User: My target is a Corynebacterium thiol reductase thioredoxin: MSTIDVTKENFDELIQKDGIVFVDAWAEWCGPCKAFAPTFAKASEEHPDVTFAKLDTEAEEELAGKLGVTGIPNIIVFRDGIPLYQQAGNMPPADFESLIGQVKALDMEEVRKQYEKMLAEQGKQGE
My starting nanobody is: QVQLQESGGGLVQAGGSLRLSCTTSGRIPLIYSMSWFRQAPGEEREFVGAIRMFGGRTNYADSVKGRFTISRDNAKNTFYLQMNSLKTEDTAVYYCAAANIPGSVRDPDLYDYWGQGTQVTVSS

Co-folded model of the target and the binder:
């Protein structure tokens, strides 16, 4: 198991690095979170080029709130600081591996270009 | 490979309602945005509306705003276009499209995945 614990102290550093970060937001009382944990842990061993981070939502309530965690388990994905995915709910192992593969396959030059266009449009609307 | 499949098209009288569905093939593809476009004979494909998966924000073309609603059912991997107060000018083939990256949802070049289209015909 090669997962790291996310805290408010290390979150910005983890996300801002170049590379892929998967966050599993969980709580001790959450049965589906415990059912997903082995899938997440196995992926961390099989994908050493990807950061797999665990966010304990009870220990990090403020950070979980900032990330918009409204249900758990919550799977959140960043690549090169760009938010790419967020969804509540357990995920079968094959689906999780497919998600990882698709994130790795992204053309990040195109992603950055399109992300900048999206942010510029939101700034225009955000008056 | 992701494939999109539309359903729910058909013939409806003006003033009526219709709900289109779009399902994705396979298990959980990476999708950042889903959109609907439409094309009437002899016209350019036009944006209808979109939803972003991150944050759930929706956008609609002015011509359909207030009449059409996009929603999703995560459990069924299905996206919907609810069309109310239909007009004859809404007659078109409707396409579901998906993008796996963030971007300008109104730009058809954002989308790498398209369905085959479903015909909606609104009679007077």
């Amino acid at each position: 198991m090669s997962t790291i614990d996310v805290t408010k102290e290390n979150f910005d550093e983890l996300i801002q690095k170049d590379g892929i970060v998967f966050v599993d937001a969980w709580a001790e009382w959450c049965g589906p979170c415990k059912a997903f944990a082995p899938t997440f842990a196995k992926a961390s061993e099989e994908h050493p080029d990807v950061t797999f981070a665990k966010l304990d939502t009870e220990a990090e309530e403020e950070l979980a709130g900032k990330l918009g965690v409204t249900g758990i388990p919550n799977i959140i994905v960043f690549r090169d600081g760009i938010p790419l995915y967020q969804q509540a709910g357990n995920m079968p192992p094959a689906d999780f591996e497919s998600l990882i593969g698709q994130v790795k396959a992204l053309d990040m030059e195109e992603v950055r270009k399109q992300y900048e266009k999206m942010l510029a449009e939101q700034g225009k609307q955000g008056e | 490979q992701v494939q999109l499949q539309e359903s729910g098209g058909g013939l409806v009288q003006a003033g009526g309602s219709l709900r289109l569905s779009c399902t994705t093939s396979g298990r959980i593809p990476l999708i950042y945005s889903m959109s609907w476009f439409r094309q009437a004979p002899g016209e350019e494909r036009e944006f209808v509306g979109a939803i972003r998966m991150f944050g759930g924000r929706t956008n609609y073309a002015d011509s359909v705003k207030g009449r059409f609603t996009i929603s999703r059912d995560n459990a069924k991997n299905t996206f919907y276009l609810q069309m109310n107060s239909l007009k004859t000018e809404d007659t078109a083939v409707y396409y579901c499209a998906a993008a796996n990256i963030p971007g300008s949802v109104r730009d058809p070049d954002l989308y790498d995945y398209w369905g085959q289209g479903t015909q909606v015909t609104v009679s007077s």
How does it sit on the target?

Expert: All structures and outcomes here are computed predictions, not measurements. Numbering is sequential along each chain.

In the binder's CDR1, I28 rests on target M91 and D95, L30 nestles among Y85, L99, Q102, V103 and L106, and Y32 meets L84. In CDR2, R52 lies against target M118, and F54 covers strand residues P83, Y85 and Q86. CDR3 follows the target's helical stretch from V111 to E121. This design is our first reference, meaning the best so far.

User: What happens to binding in the binder's S104H variant?

Expert: It likely goes down. S104 in CDR3 hydrogen-bonds to target E121, and with histidine the nanobody has no reliable placement. The ring may be too bulky to replace that small hydroxyl.

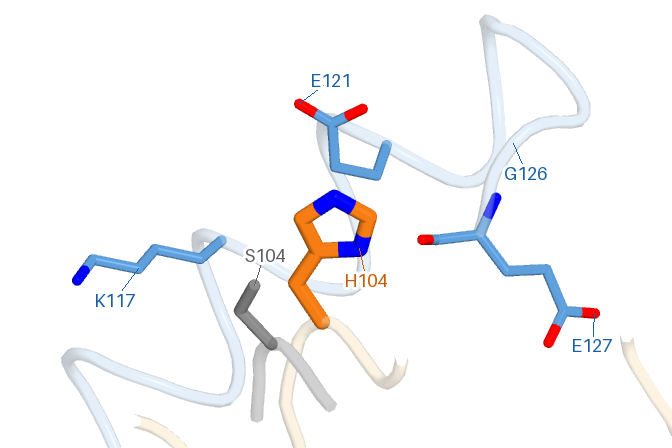
S104H, with the old side chain gray, the new one orange, and target residues including K117 and E121 blue. The close-ups each come from a single predicted structure, whose polar contacts are dashed; only those that persist from model to model count as bonds in the text.

User: How would binding shift with G103L?

Expert: It would likely weaken. G103 in CDR3 only grazes target Q114 and M118, and the variant's pose is uncertain. The loop may need glycine's flexibility or lack room for leucine.

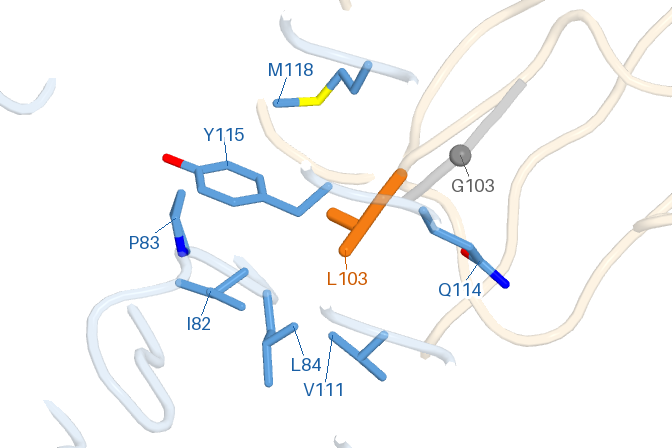
G103L near target L84, Q114, Y115 and M118.

User: Which binds more tightly, I101T or the reference?

Expert: The reference, by a wide predicted margin. I101 in CDR3 presses against target V111 and Q114. Threonine yields no dependable pose, plausibly because a smaller, polar side chain covers this helical patch poorly.

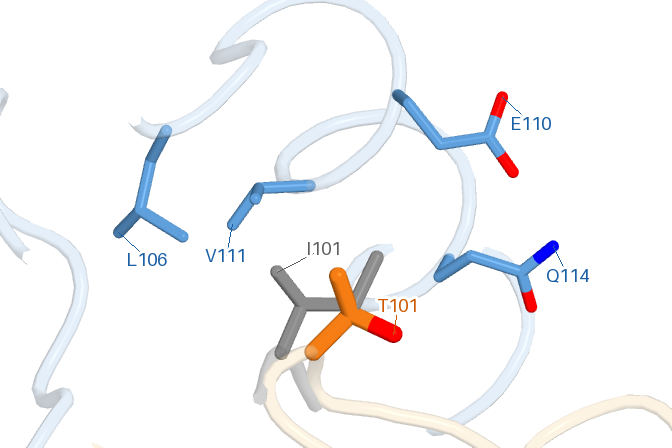
I101T beside target L106, E110, V111 and Q114.

User: Describe the change in predicted affinity from I28N+L30I+L110G.

Expert: Predicted affinity falls. In the reference, I28 contacts target M91 and D95, L30 fills the pocket around target L99, and L110 leans on target Q114. The variant cannot be placed reliably. Lost nonpolar contact is a possible cause, but this step isolates no substitution.

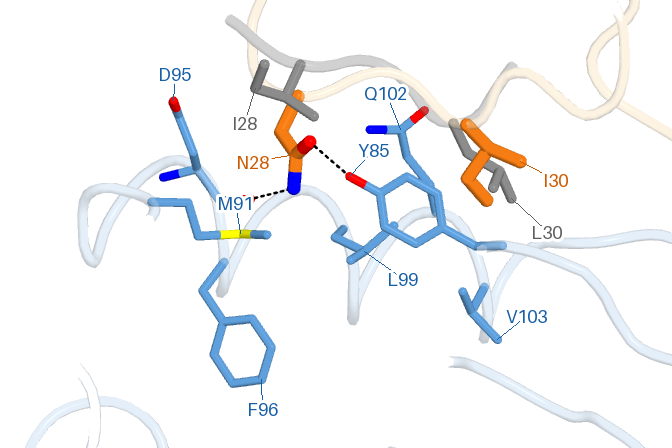
L30I and I28N among target Y85, M91, D95 and L99.

User: Could R57D give the binder a tighter hold?

Expert: No, the predicted hold stays similar. R57 in CDR2 skims target Q122, while aspartate finds no lasting partner. Binder P102 trades target V111 for L84, and S104 gains a backbone hydrogen bond to target Q114. These shifts bring no apparent net gain, so the reference stands.

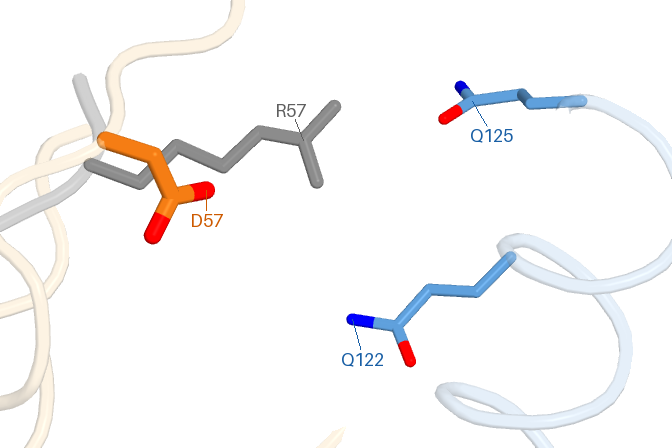
R57D near target Q122 and Q125.

User: Is Y32K+F54I+R57S enhancing, neutral or detrimental?

Expert: It is predicted to be detrimental. The rings of Y32 and F54 lie on the target strand from P83 to Q86, and this variant, lacking both, has no trustworthy pose. Since position 57 tolerates aspartate, the aromatic replacements are the likelier causes, though neither is isolated.

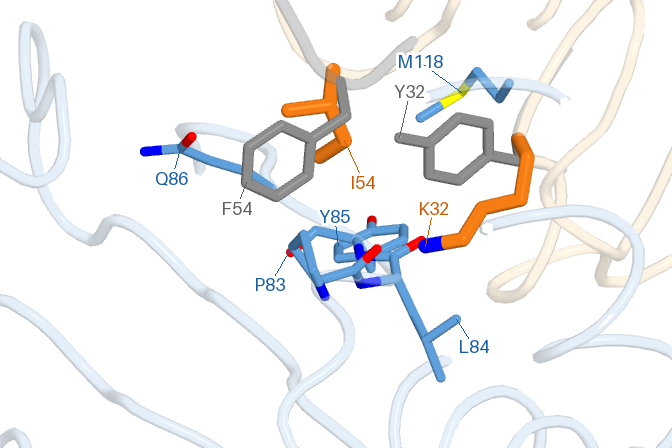
F54I and Y32K, laid onto the reference pose, by target P83, L84, Y85 and Q86.

User: What happens to binding with L110S?

Expert: It likely stays put, and the reference is kept. L110 in CDR3 touches target Q114, whereas serine makes no steady contact, so that packing appears dispensable.

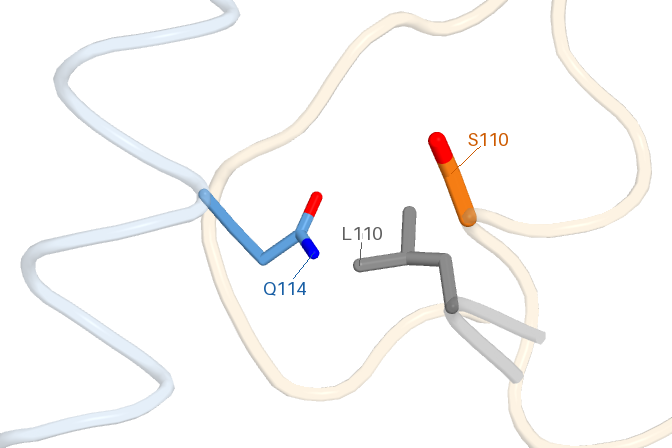
L110S beside target Q114.

User: How would binding shift with L30I alone?

Expert: It would probably weaken. L30 fits among target Y85, L99, V103 and L106 and makes a backbone hydrogen bond to Q102. Isoleucine is similarly hydrophobic yet leaves the pose unresolved, suggesting that side-chain shape matters here.

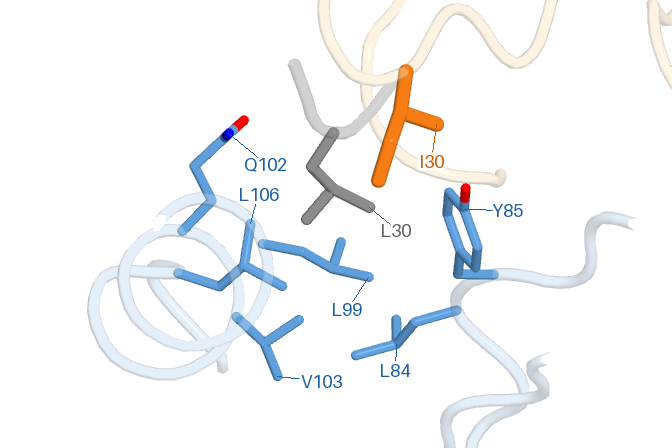
L30I among target Y85, L99, Q102, V103 and L106.

User: Which binds more tightly, L30V+F54T+L110Q or the reference?

Expert: The reference is predicted to bind far more tightly. The substitutions shorten the pocket residue, remove the ring covering target P83, Y85 and Q86, and put an amide by target Q114. No clear pose emerges. Given the tolerance for L110S, the first two are the stronger suspects.

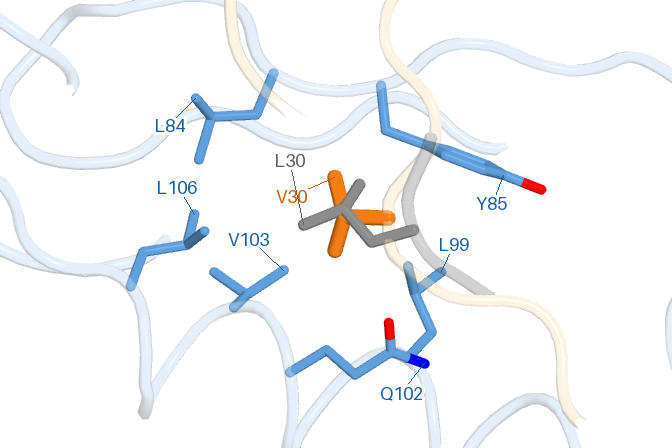
L30V among target Y85, L99, V103 and L106.

User: What does L30Q do to predicted affinity?

Expert: Predicted affinity falls, and the placement becomes uncertain. Glutamine's polar amide probably suits target L99, V103 and L106 less well than leucine's hydrocarbon does.

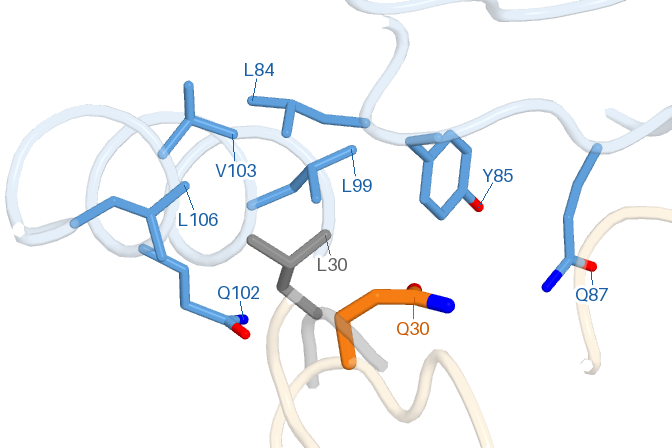
L30Q near target Y85, Q87, L99 and Q102.

User: Could S104N tighten the hold?

Expert: No, a looser hold is expected. Asparagine can donate hydrogen bonds, but no reliable pose shows it replacing serine's bond to target E121. As with histidine, size or geometry may be the obstacle.

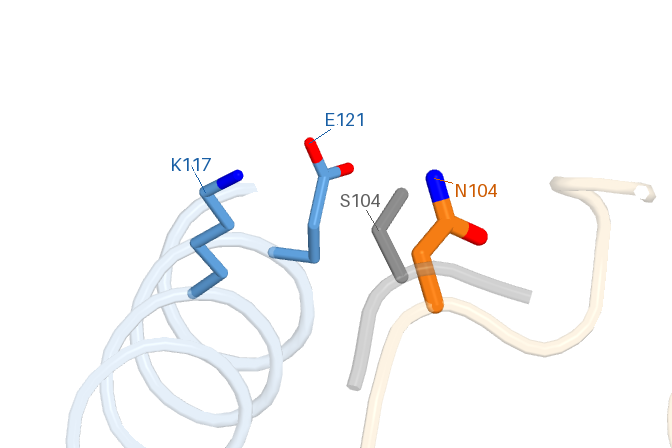
S104N beside target K117 and E121.

User: How would you classify P29V?

Expert: As enhancing, in the prediction, and it becomes the reference. P29 in CDR1 brushes target Q102. Valine lightly touches Y85 as well, while binder P102 gains packing against target L84. Releasing proline's backbone constraint may let the nanobody settle better.

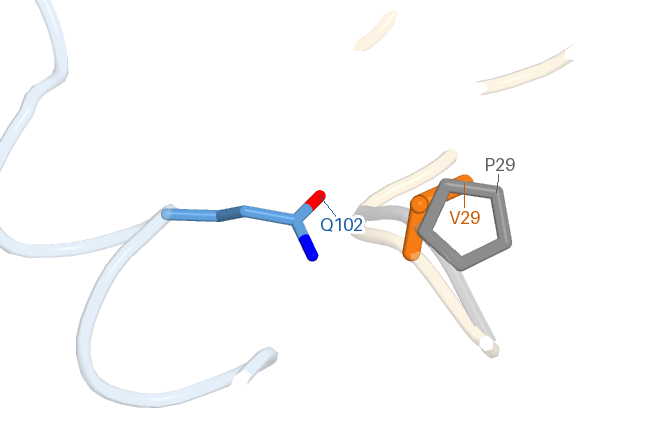
P29V beside target Q102.

User: What happens to binding on adding R27N+M53L+N100Y?

Expert: It likely goes down. Position 27 exchanges a salt bridge with target D95 for a backbone hydrogen bond to Q102. Position 53 grazes target Q87 in addition to Q86, and position 100 goes from skimming target L106 to resting against it. The lost charge pair may outweigh these gains, but the effects cannot be separated.

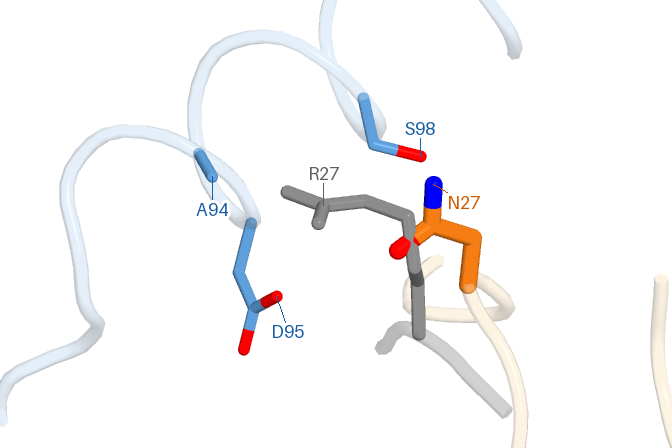
R27N near target A94, D95 and S98.

User: How would binding shift with Y32L+S104T+L110G?

Expert: It would likely weaken sharply. The original residues contact target L84, E121 and Q114, respectively, and the variant has no dependable placement. The other losses at position 104 make threonine a suspect, without clearing its companions.

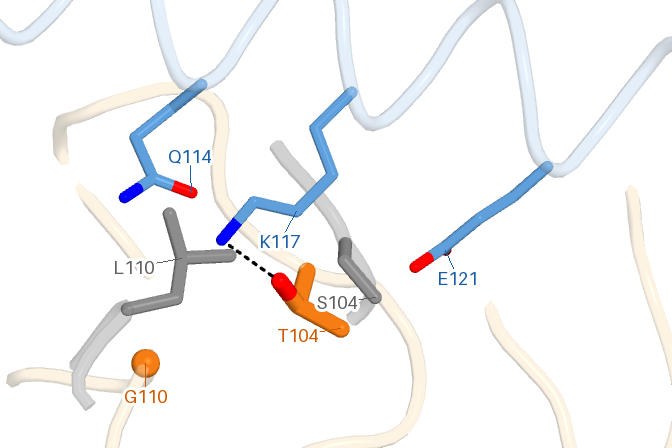
S104T and L110G by target Q114, K117 and E121.

User: Which binds more tightly, R27K+L30N+R52L or the reference?

Expert: The reference, by a large computed margin. Its salt bridge to target D95, pocket contacts around L99 and packing on M118 give way to an unresolved pose. Lysine preserves the charge, whereas asparagine makes the pocket residue polar, as in L30Q, which may explain part of the loss.

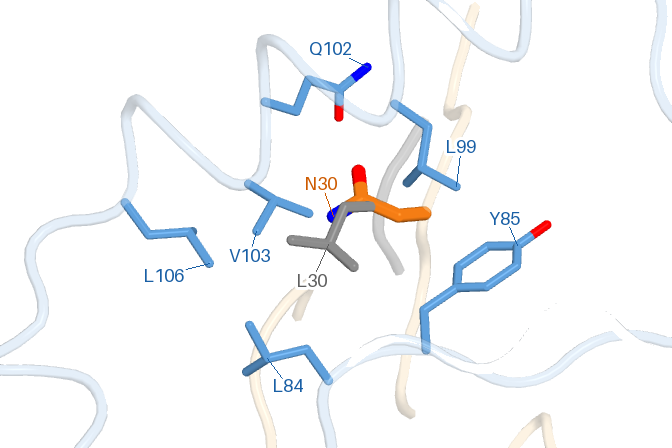
L30N among target Y85, L99, V103 and L106.

User: Describe the change in predicted affinity from V29N.

Expert: Predicted affinity holds steady, so valine stays. Both residues lightly touch target Y85 and Q102, and binder F54 picks up target F78. This suggests that P29V helps through removing proline more than through valine's hydrophobicity.

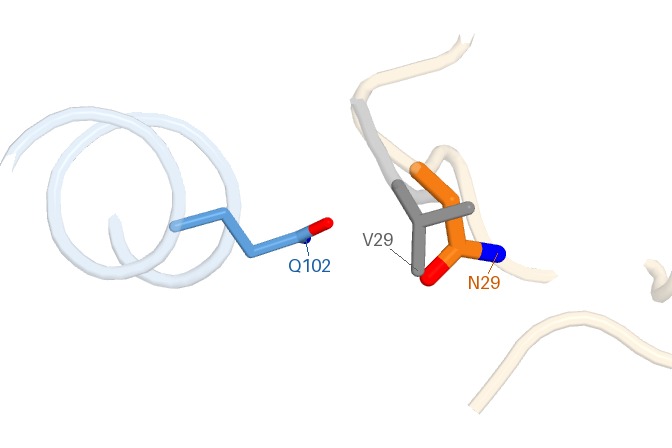
V29N beside target Q102.

User: Could Y32A give a tighter hold?

Expert: Yes, a tighter hold is predicted, and Y32A joins P29V in the reference. Alanine only brushes target L84, where tyrosine sits firmly. Elsewhere, binder G55 gains a backbone hydrogen bond to target Q86 and S104 meets target K117, while F54 loses target Y85 and P102 loses target M118. Removing the bulky CDR1 ring may let the other loops reseat.

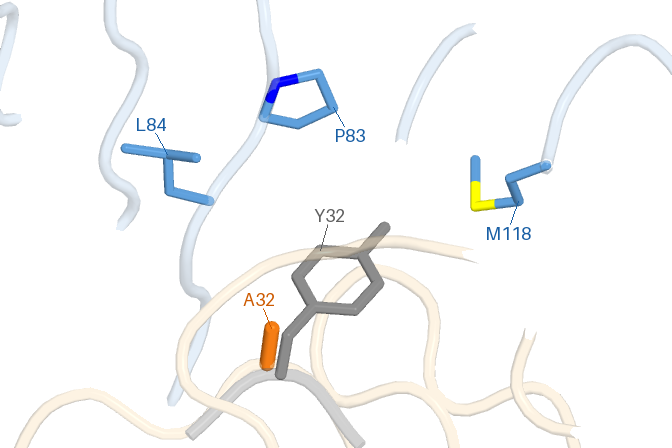
Y32A near target P83, L84 and M118.

User: Is R52V+G55L+N59Y enhancing, neutral or detrimental?

Expert: It is predicted to be enhancing, and all three CDR2 substitutions are kept. V52 gives up arginine's contact with target M118, which binder P102 regains. L55 retains the backbone bond to target Q86 and adds nonpolar packing on L67. Y59 hydrogen-bonds to target Q122, whereas asparagine merely grazes E127. The longer reach at 55 and 59 plausibly helps, but no substitution can be credited alone.

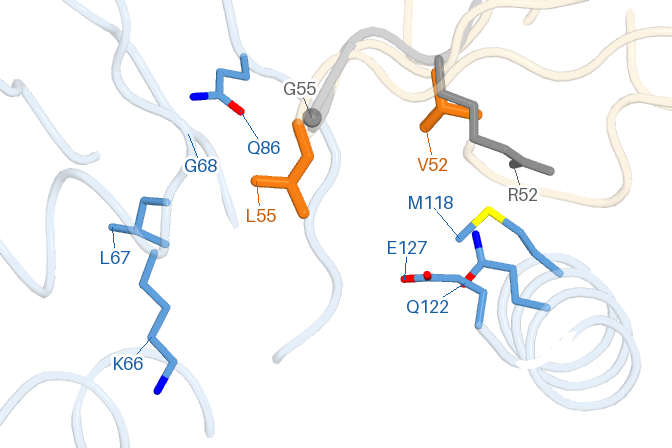
G55L and R52V near target L67, Q86 and M118.

User: Which design is best overall?

Expert: P29V+Y32A+R52V+G55L+N59Y, which has a confidently modelled interface and is predicted to bind far better than the start.

Its sequence is: QVQLQESGGGLVQAGGSLRLSCTTSGRIVLIASMSWFRQAPGEEREFVGAIVMFLGRTYYADSVKGRFTISRDNAKNTFYLQMNSLKTEDTAVYYCAAANIPGSVRDPDLYDYWGQGTQVTVSS

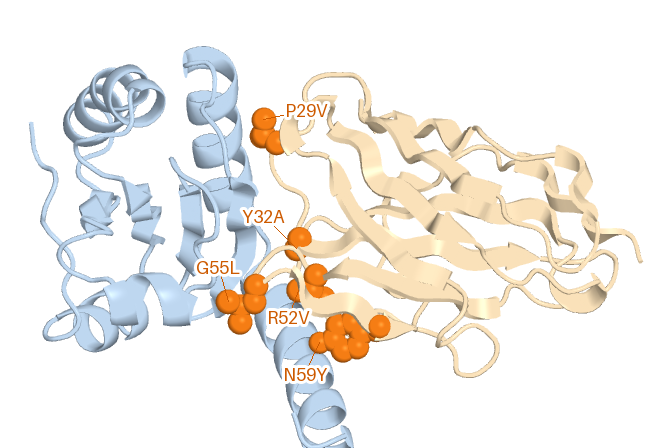
The whole final complex, target pale blue and binder pale orange, with side chains that differ from the start as orange spheres.

User: What does this target want from a binder?

Expert: In CDR1, the predictions favor leucine at 30 for the pocket formed by target Y85, L99, V103 and L106. They prefer alanine to tyrosine at 32, and valine or asparagine to proline at 29, where the final valine rests on target D95 and L99.

In CDR2, the favored design sets aromatic F54 against target L67, I76, F78, P83 and Q86. It combines V52 with nonpolar L55 at target L67 and hydrogen-bonding Y59 at target Q122.

In CDR3, the predictions favor hydrophobic I101 against target V111, glycine at 103, and the small hydroxyl of S104 at target E121. P102, never varied, covers target L84, Y115 and M118.

Binder positions 57 and 110 look tolerant in the starting design, although R57 pairs with target E127 in the final one. The predictions argue against beta-branched or polar residues at 30, threonine at 101, and added bulk at 103 or 104.